# Reading a nanobody interface with ribosomal protein bL21

Target, large ribosomal subunit protein bL21 from Ferrimicrobium: MYAVVDVGSKQAKVFEGRTVLVERIHALAGDEVSLRPVLFVDDDRVLARSDELARVTVRGEIVDEVKGTKVIGFRYKSKANERKHFGHRQKYTRVKITSIVAE

Starting nanobody: QVQLVESGGGSVQAGGSLRLSCAASGSTSNVFLMGWFRQAPGKEREGVAALDTGDGKTYYADSVKGRFTVSLDNAKNTVYLQMNSLKPEDTALYYCAALAFDPPYPETLYVDIYWGQGTQVTVSA

Co-folded model of the target and the binder:
């Protein structure tokens, strides 16, 4: 049993009792969140229609914020020997999936 | 990147049969689910049948159980939907979909969803 949920601009496959890293959610550790399902799969069915998914509830708890892999790049300009260093780490929210319930 | 090419749609009389095909190409190694969805005029897209590409387990909407069969030819990376005992309410645009992991970070479990162009199935009374 799993769901595929919207998490900002992306989708993620989630399981009850597991953690997932998602695009940053502005919330405090311990806050409860609901995640919108776009697909639900269990042993004998696949649900994707909105009236079916309205009966599917995915809840999670905010755990912490995690920084991903840094993006580092160099750019040379001709005579100036200019180097442009940029460091960017994508920020993620760790969410523990506390329940997936399908009526 | 996954590309999906559907074929096999058409018009049939009620009680007839059709077989849809969906050939997958590109980066298919991360695909974990392939399936068929449909959208009738004025209705939302709904799941019809799906197949887990790892263990081969199949899933069906209640409305098609016993009439439709989803299968995979691994050598051709092609998913089929055999539709038997067709009814007018099966009339819809049928889409193939592939769900694949998109892992720069495996712990995110991000999924990309790829869609085919759709193939029309029309069932007359």
């Amino acid at each position: 049993m799993y769901a595929v949920v919207d998490v900002g601009s992306k989708q993620a496959k989630v399981f009850e009792g597991r953690t997932v890293l998602v695009e940053r959610i502005h919330a405090l550790a311990g806050d409860e969140v609901s995640l919108r399902p776009v697909l639900f799969v269990d042993d004998d069915r696949v649900l994707a229609r909105s009236d079916e998914l309205a009966r599917v509830t995915v809840r999670g708890e905010i755990v912490d914020e995690v920084k991903g892999t840094k993006v580092i790049g160099f750019r040379y300009k001709s005579k100036a020997n200019e180097r442009k260093h940029f460091g960017h780490r994508q920020k993620y929210t760790r969410v523990k999936i506390t329940s997936i319930v399908a009526e | 990147q996954v590309q999906l090419v559907e074929s096999g749609g058409g018009s049939v009389q009620a009680g007839g049969s059709l077989r849809l095909s969906c050939a997958a190409s590109g980066s298919t190694s991360n695909v974990f689910l392939m399936g068929w969805f449909r959208q009738a005029p004025g209705k939302e897209r709904e799941g019809v049948a799906a197949l887990d590409t790892g263990d081969g387990k199949t899933y069906y909407a209640d409305s098609v159980k016993g009439r439709f069969t989803v299968s995979l030819d691994n050598a051709k990376n092609t998913v089929y939907l055999q539709m038997n005992s067709l009814k007018p309410e099966d009339t819809a645009l049928y889409y193939c979909a592939a769900l694949a992991f998109d892992p720069p970070y495996p712990e995110t479990l991000y999924v990309d969803i790829y869609w085919g162009q759709g193939t029309q199935v029309t069932v007359s009374a």

The site spans the target strands bearing Tyr2, Lys10 to Lys13 and Leu21, where the nanobody's CDR1 and CDR3 sit, and the stretch from Leu39 to Ser50, which meets CDR2 and the framework. Numbering runs sequentially along each chain, without an antibody scheme. All structures and verdicts on binding here come from computation, not measurement.

Each design carries a nanobody mutation and is compared with the current lead, initially the starting sequence.

## 1. Y110K

Y110K, in CDR3, is predicted to impair binding severely. Tyr110 lies against target Val7, Lys10 and Val22 and hydrogen-bonds to the backbone of target Glu23. With lysine, no reliable pose emerges. Losing the broad ring and bringing a positive charge toward target Lys10 are both plausible causes.

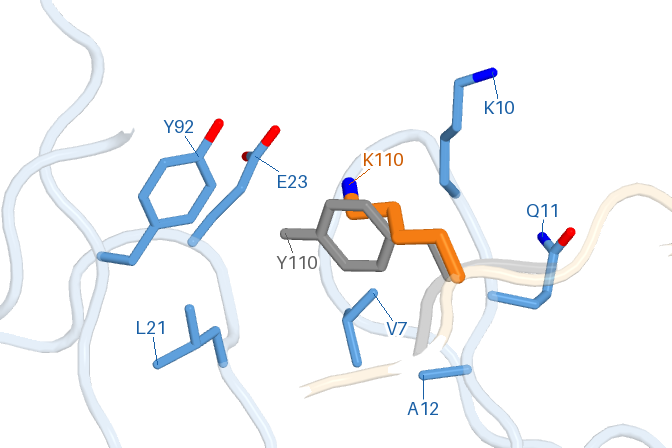
Y110K near target Val7, Lys10 and Glu23, with the old side chain gray, the new one orange and target residues blue. In every panel, a dashed line is a polar contact in that particular model; the text goes by what most predictions agree on, which may be fewer bonds.

## 2. T108S

Shortening CDR3 Thr108 with T108S is expected to hurt binding. Threonine rests on target Leu21 and Tyr92, whereas serine holds no consistent contact. Both have a hydroxyl, so threonine's methyl group probably supplies the useful packing.

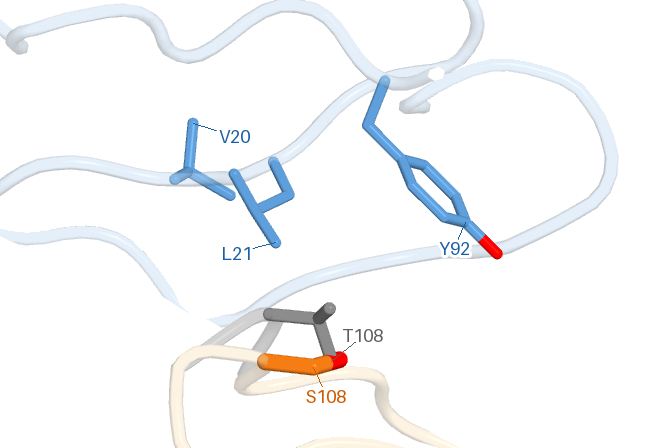
T108S beside target Leu21 and Tyr92.

## 3. Y105F

Y105F leaves predicted binding about the same. The CDR3 tyrosine's contact with target Tyr92 disappears, while nanobody Asp102 gains a salt bridge to target Lys10. The hydroxyl seems dispensable here, and the starting sequence remains the current lead.

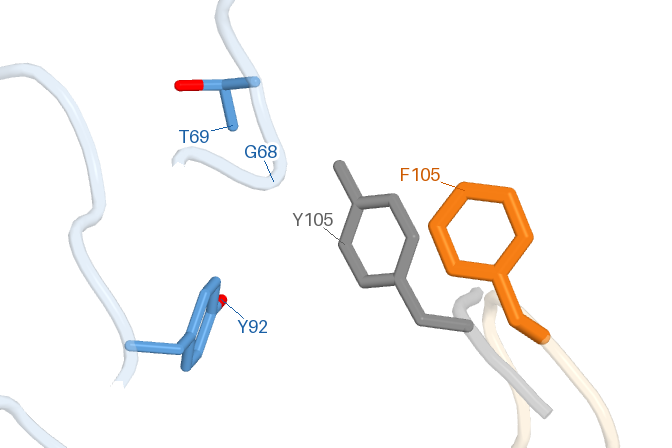
Y105F with target Gly68, Thr69 and Tyr92.

## 4. F32M

In CDR1, F32M is expected to hurt binding. Phe32 packs against target Tyr2 and Lys13, but the methionine variant cannot be placed with confidence. A flexible chain may be a poor substitute for a flat ring against these side chains.

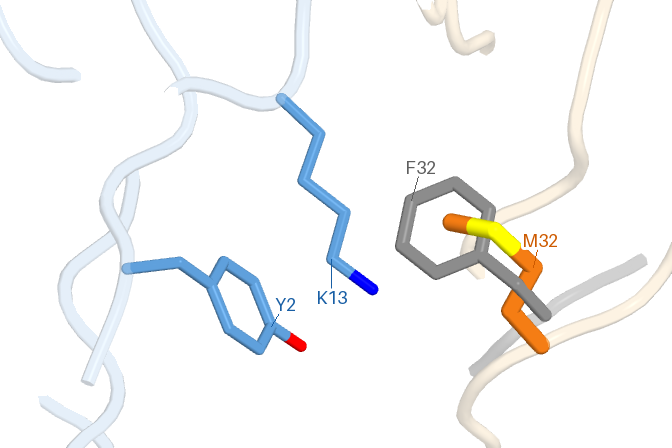
F32M next to target Tyr2 and Lys13.

## 5. L109V

Predicted binding is essentially unchanged by L109V. This CDR3 position hydrogen-bonds to target Lys13, backbone to backbone, and valine keeps that bond while adding side-chain packing there. Neighbouring contacts are traded, with nanobody Phe101 leaving Lys13 and nanobody Glu107 bonding to target Thr19. The mutation is not kept.

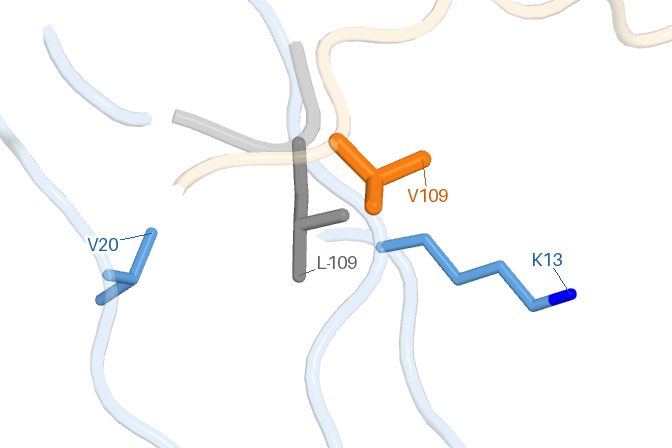
L109V near target Lys13 and Val20.

## 6. L109M

L109M also makes no appreciable difference to predicted binding. The backbone bond to target Lys13 survives again. Three differently shaped hydrophobic residues perform alike, suggesting that this position contributes mainly through its main chain. Leucine stays.

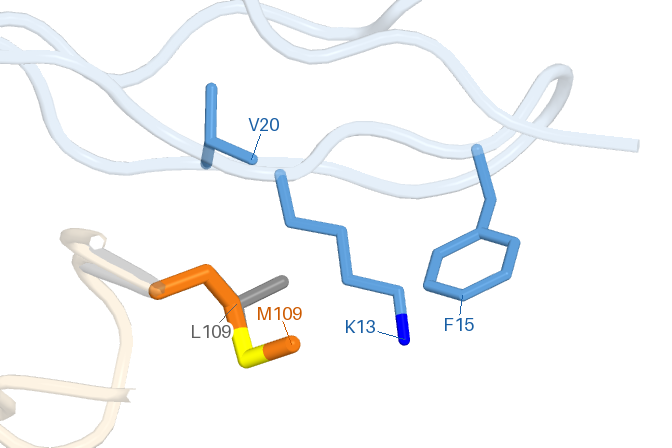
L109M with target Lys13, Phe15 and Val20.

## 7. Y59R

Y59R, in CDR2, is predicted to improve binding and becomes the current lead. Tyrosine lies across target Val41, Asp42, Asp43, Arg45 and Val46. Arginine packs on target Val41, Asp42, Asp44 and Arg45 and adds a hydrogen bond to the Asp42 backbone, while nanobody Ala50 now touches target Val46.

A long, positive hydrogen-bond donor plausibly suits this aspartate-rich loop, although Arg59 forms no salt bridge.

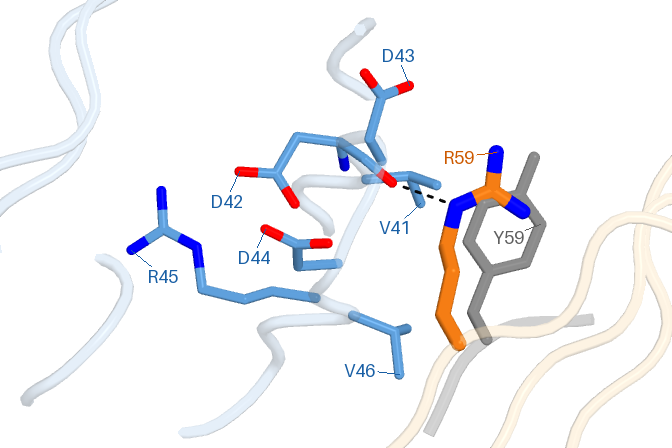
Y59R against the target stretch from Val41 to Val46.

## 8. L99F

Adding L99F is expected to help, and this design takes over as the current lead. Leu99 in CDR3 only grazes target Val4 and Leu39, whereas phenylalanine packs against Leu39. The larger ring probably fills hydrophobic space that leucine leaves open. In the framework, Glu46 also regains packing on target Arg49, lost in the previous step.

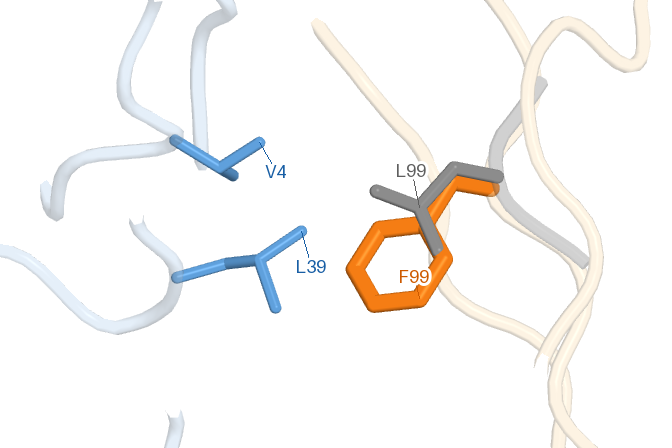
L99F beside target Val4 and Leu39.

## 9. P104R

P104R is predicted to improve binding further and joins Y59R/L99F in the current lead. Pro104 in CDR3 scarcely reaches target Thr69. Arginine sits near target Lys10, a pairing of like charges that cannot itself explain the gain.

The benefit may be indirect. Nanobody Tyr105 now packs on target Lys10, and nanobody Glu107 hydrogen-bonds to the side chain and backbone of target Thr69. Removing proline's constraint could let the loop settle differently.

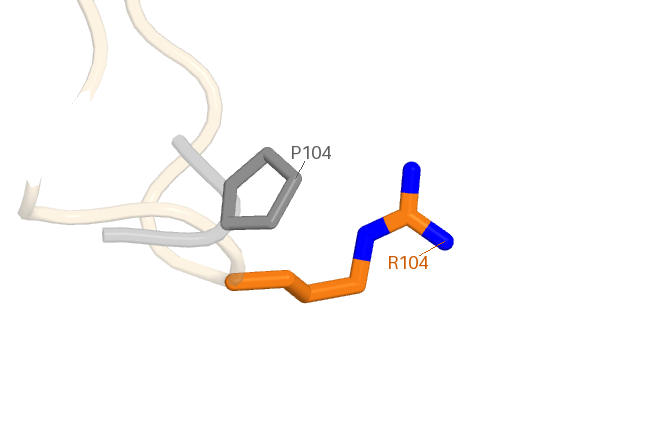
P104R with the old binder laid onto the new pose and no target residue close enough to draw.

## 10. F32Y

A large loss of predicted binding follows F32Y. Tyrosine still packs on target Tyr2 and Lys13, but CDR3 loosens: Leu109 leaves target Phe15, and Val111 loses packing on target Val4 and Lys13. The added hydroxyl may be hard to accommodate, disturbing contacts beyond its own position.

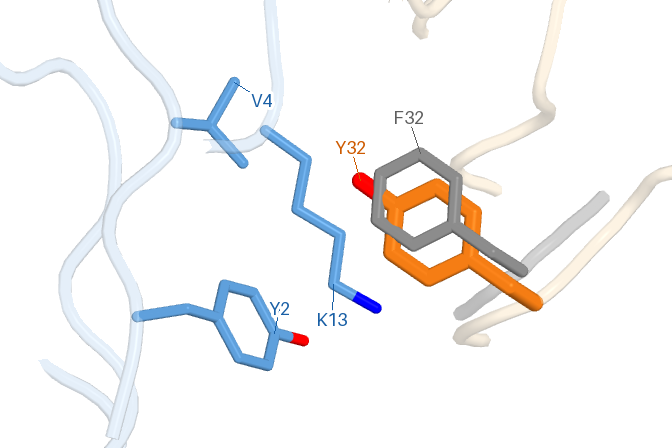
F32Y among target Tyr2, Val4 and Lys13.

## 11. V111E

V111E is expected to hurt binding badly. Val111 in CDR3 nestles against target Val4, Gln11, Ala12 and Lys13, and its backbone bonds to that of Gln11. The glutamate variant has no dependable pose. Burying a carboxylate in this snug site is probably costly, even with a target lysine nearby.

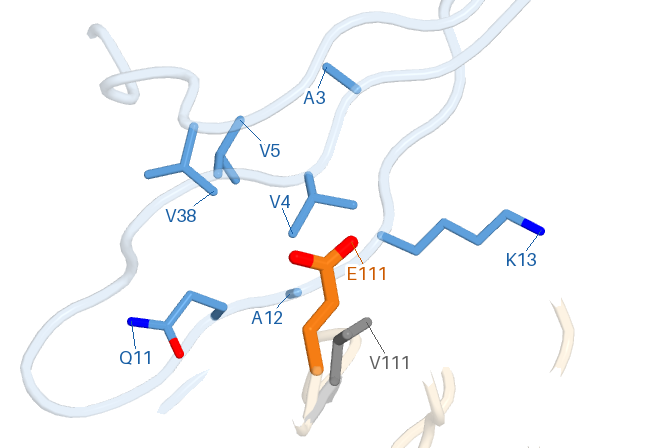
V111E laid onto the earlier design's pose, near target Val4, Gln11, Ala12 and Lys13.

## 12. T108I

T108I is predicted to impair binding. Isoleucine keeps threonine's contact with target Leu21 but loses target Tyr92. Nanobody Glu107 gives up target Thr69 for Arg18, and nanobody Tyr105 leaves target Lys10. Since serine also fares worse, this position seems to need threonine's particular size and polarity.

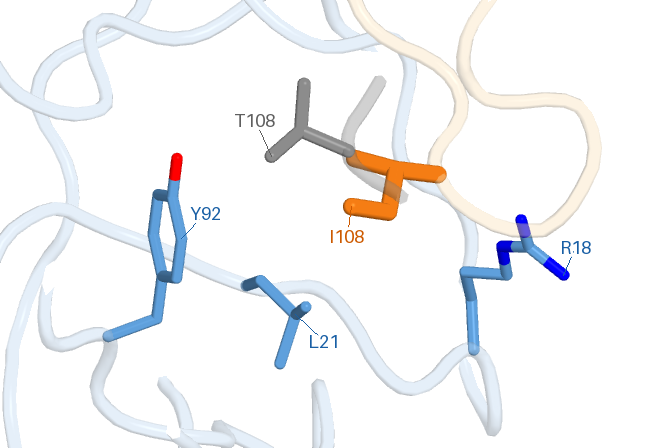
T108I with target Arg18, Leu21 and Tyr92.

## 13. Y105D

Binding is expected to suffer with Y105D. In the current lead, Tyr105 packs against target Lys10. Aspartate makes no lasting contact despite its complementary charge, and nanobody Glu107 loses its bonds to target Thr69. Given the earlier tolerance of phenylalanine, a ring may help hold this loop in shape.

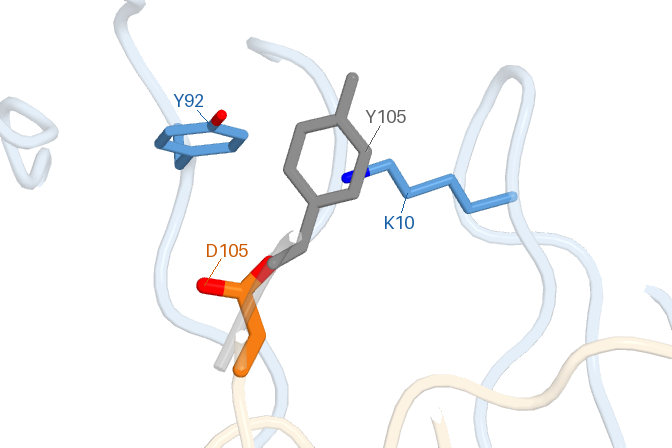
Y105D near target Lys10 and Tyr92.

## 14. Y110H

Y110H is predicted to impair binding. Histidine keeps contact with target Lys10 but loses target Val7 and Val22, and it bonds to the backbone of target Leu21 instead of Glu23. The nanobody's Tyr105 and Glu107 also lose contacts. Together with the lysine result, this suggests the site needs tyrosine's reach and broad ring.

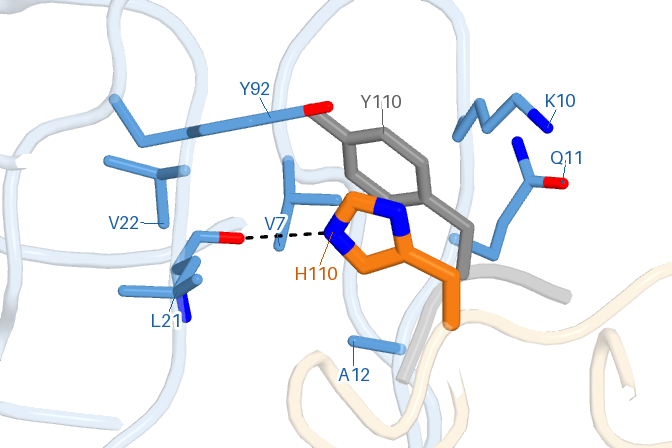
Y110H among target Val7, Lys10, Leu21 and Val22.

## 15. L33I

L33I, in CDR1, is expected to hurt binding greatly. Leucine only brushes target Tyr2, Leu39 and Val41, and isoleucine still brushes Tyr2 and Val41. So small a contact change does not explain the result. Branching nearer the backbone might disturb the nanobody's own packing.

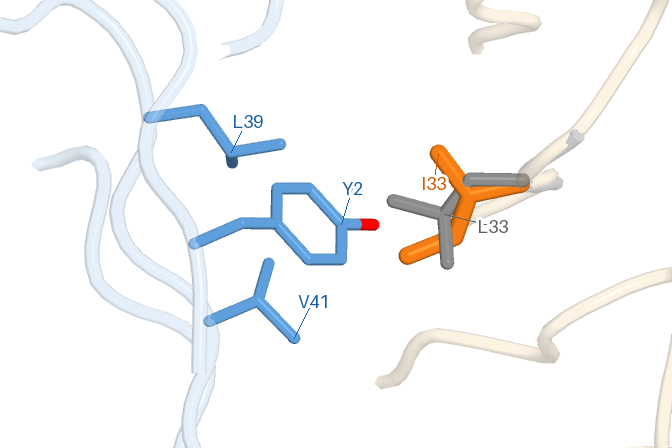
L33I with target Tyr2, Leu39 and Val41.

## 16. F32G

Removing the side chain with F32G is predicted to impair binding sharply. Packing on target Tyr2 and Lys13 vanishes, and CDR3 rearranges, with Glu107 gaining a salt bridge to target Arg94 while Tyr105 leaves target Lys10. Methionine, tyrosine and glycine all fall short, pointing to a close fit for a nonpolar ring.

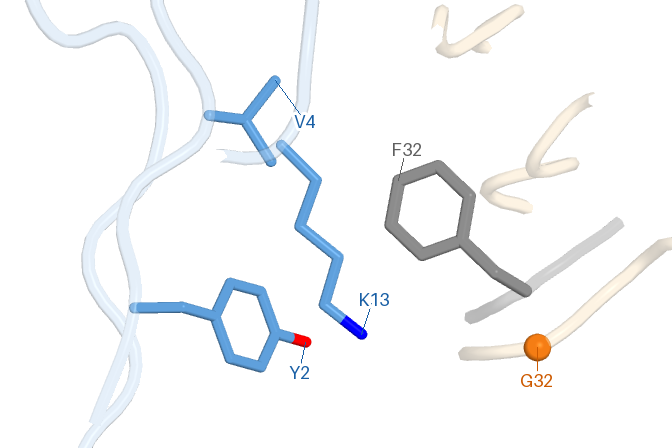
F32G near target Tyr2, Val4 and Lys13.

## 17. F101P

F101P brings a steep drop in predicted binding. Phe101 in CDR3 packs against target Lys13, while proline has no persistent contact. Nanobody Leu109 and Val111 also lose target Phe15 and Val4, respectively. The missing ring and proline's backbone restriction could each contribute, and this design cannot separate them.

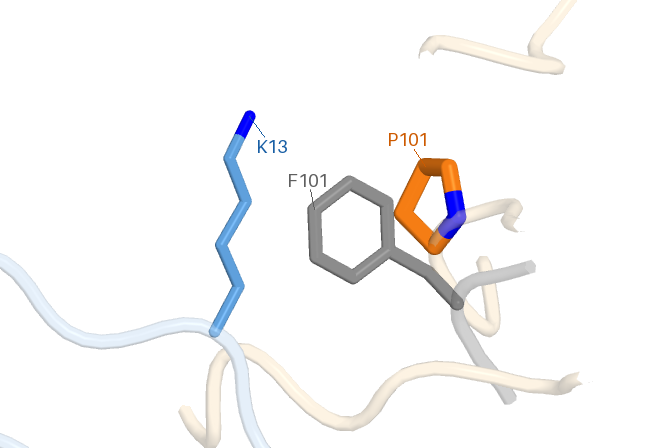
F101P beside target Lys13.

## 18. K57R

K57R is expected to leave binding much as it is. Lys57 in CDR2 forms a salt bridge with target Asp43, packs on it and bonds to its backbone. Arginine retains only the salt bridge, suggesting that charge is what matters most. Lysine stays.

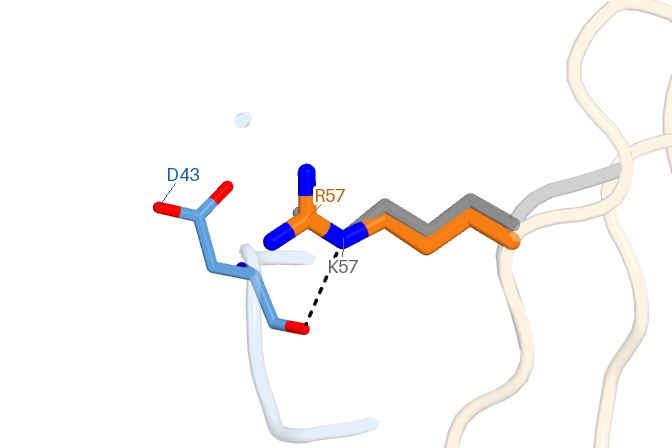
K57R next to target Asp43.

## The resulting design

The best design overall is Y59R/L99F/P104R. It has a confidently modelled interface and is predicted to bind far better than the starting nanobody.

Final sequence: QVQLVESGGGSVQAGGSLRLSCAASGSTSNVFLMGWFRQAPGKEREGVAALDTGDGKTRYADSVKGRFTVSLDNAKNTVYLQMNSLKPEDTALYYCAAFAFDPRYPETLYVDIYWGQGTQVTVSA

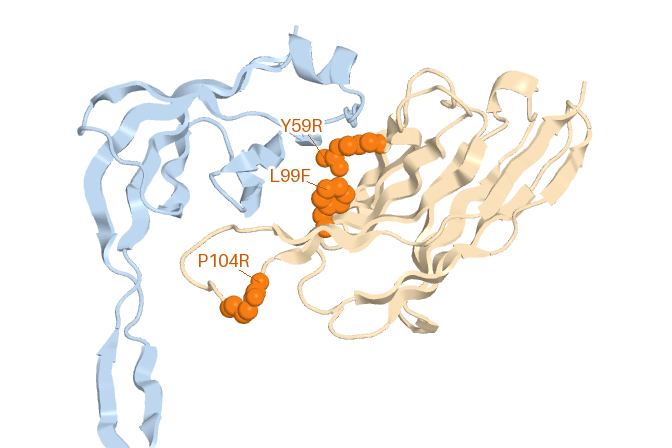
The whole final complex, with the target pale blue, the nanobody pale orange and the side chains that differ from the start as orange spheres.

## What this target wants from a binder

The predictions favor a closely fitted, largely nonpolar core. Nanobody Phe32 and Phe101 pack on target Lys13, Val111 sits compactly against target Val4 and Ala12, and Tyr110 spans target Val7, Lys10 and Val22. Position 99 benefits from phenylalanine against target Leu39. Threonine is preferred at 108 and leucine at 33, while 109 bonds through its backbone and accepts several hydrophobic side chains.

At the target's acidic loop, the predictions favor arginine at nanobody position 59 and either lysine or arginine at 57. In CDR3, they favor arginine over proline at 104, possibly for loop shape, and an aromatic ring at 105.

The changes to avoid are the charged replacements tried at 105, 110 and 111, a smaller ring at 110, proline at 101, and even conservative swaps at 32, 33 and 108. Where the modelled fit is close, chemical resemblance is a poor guide to a safe mutation.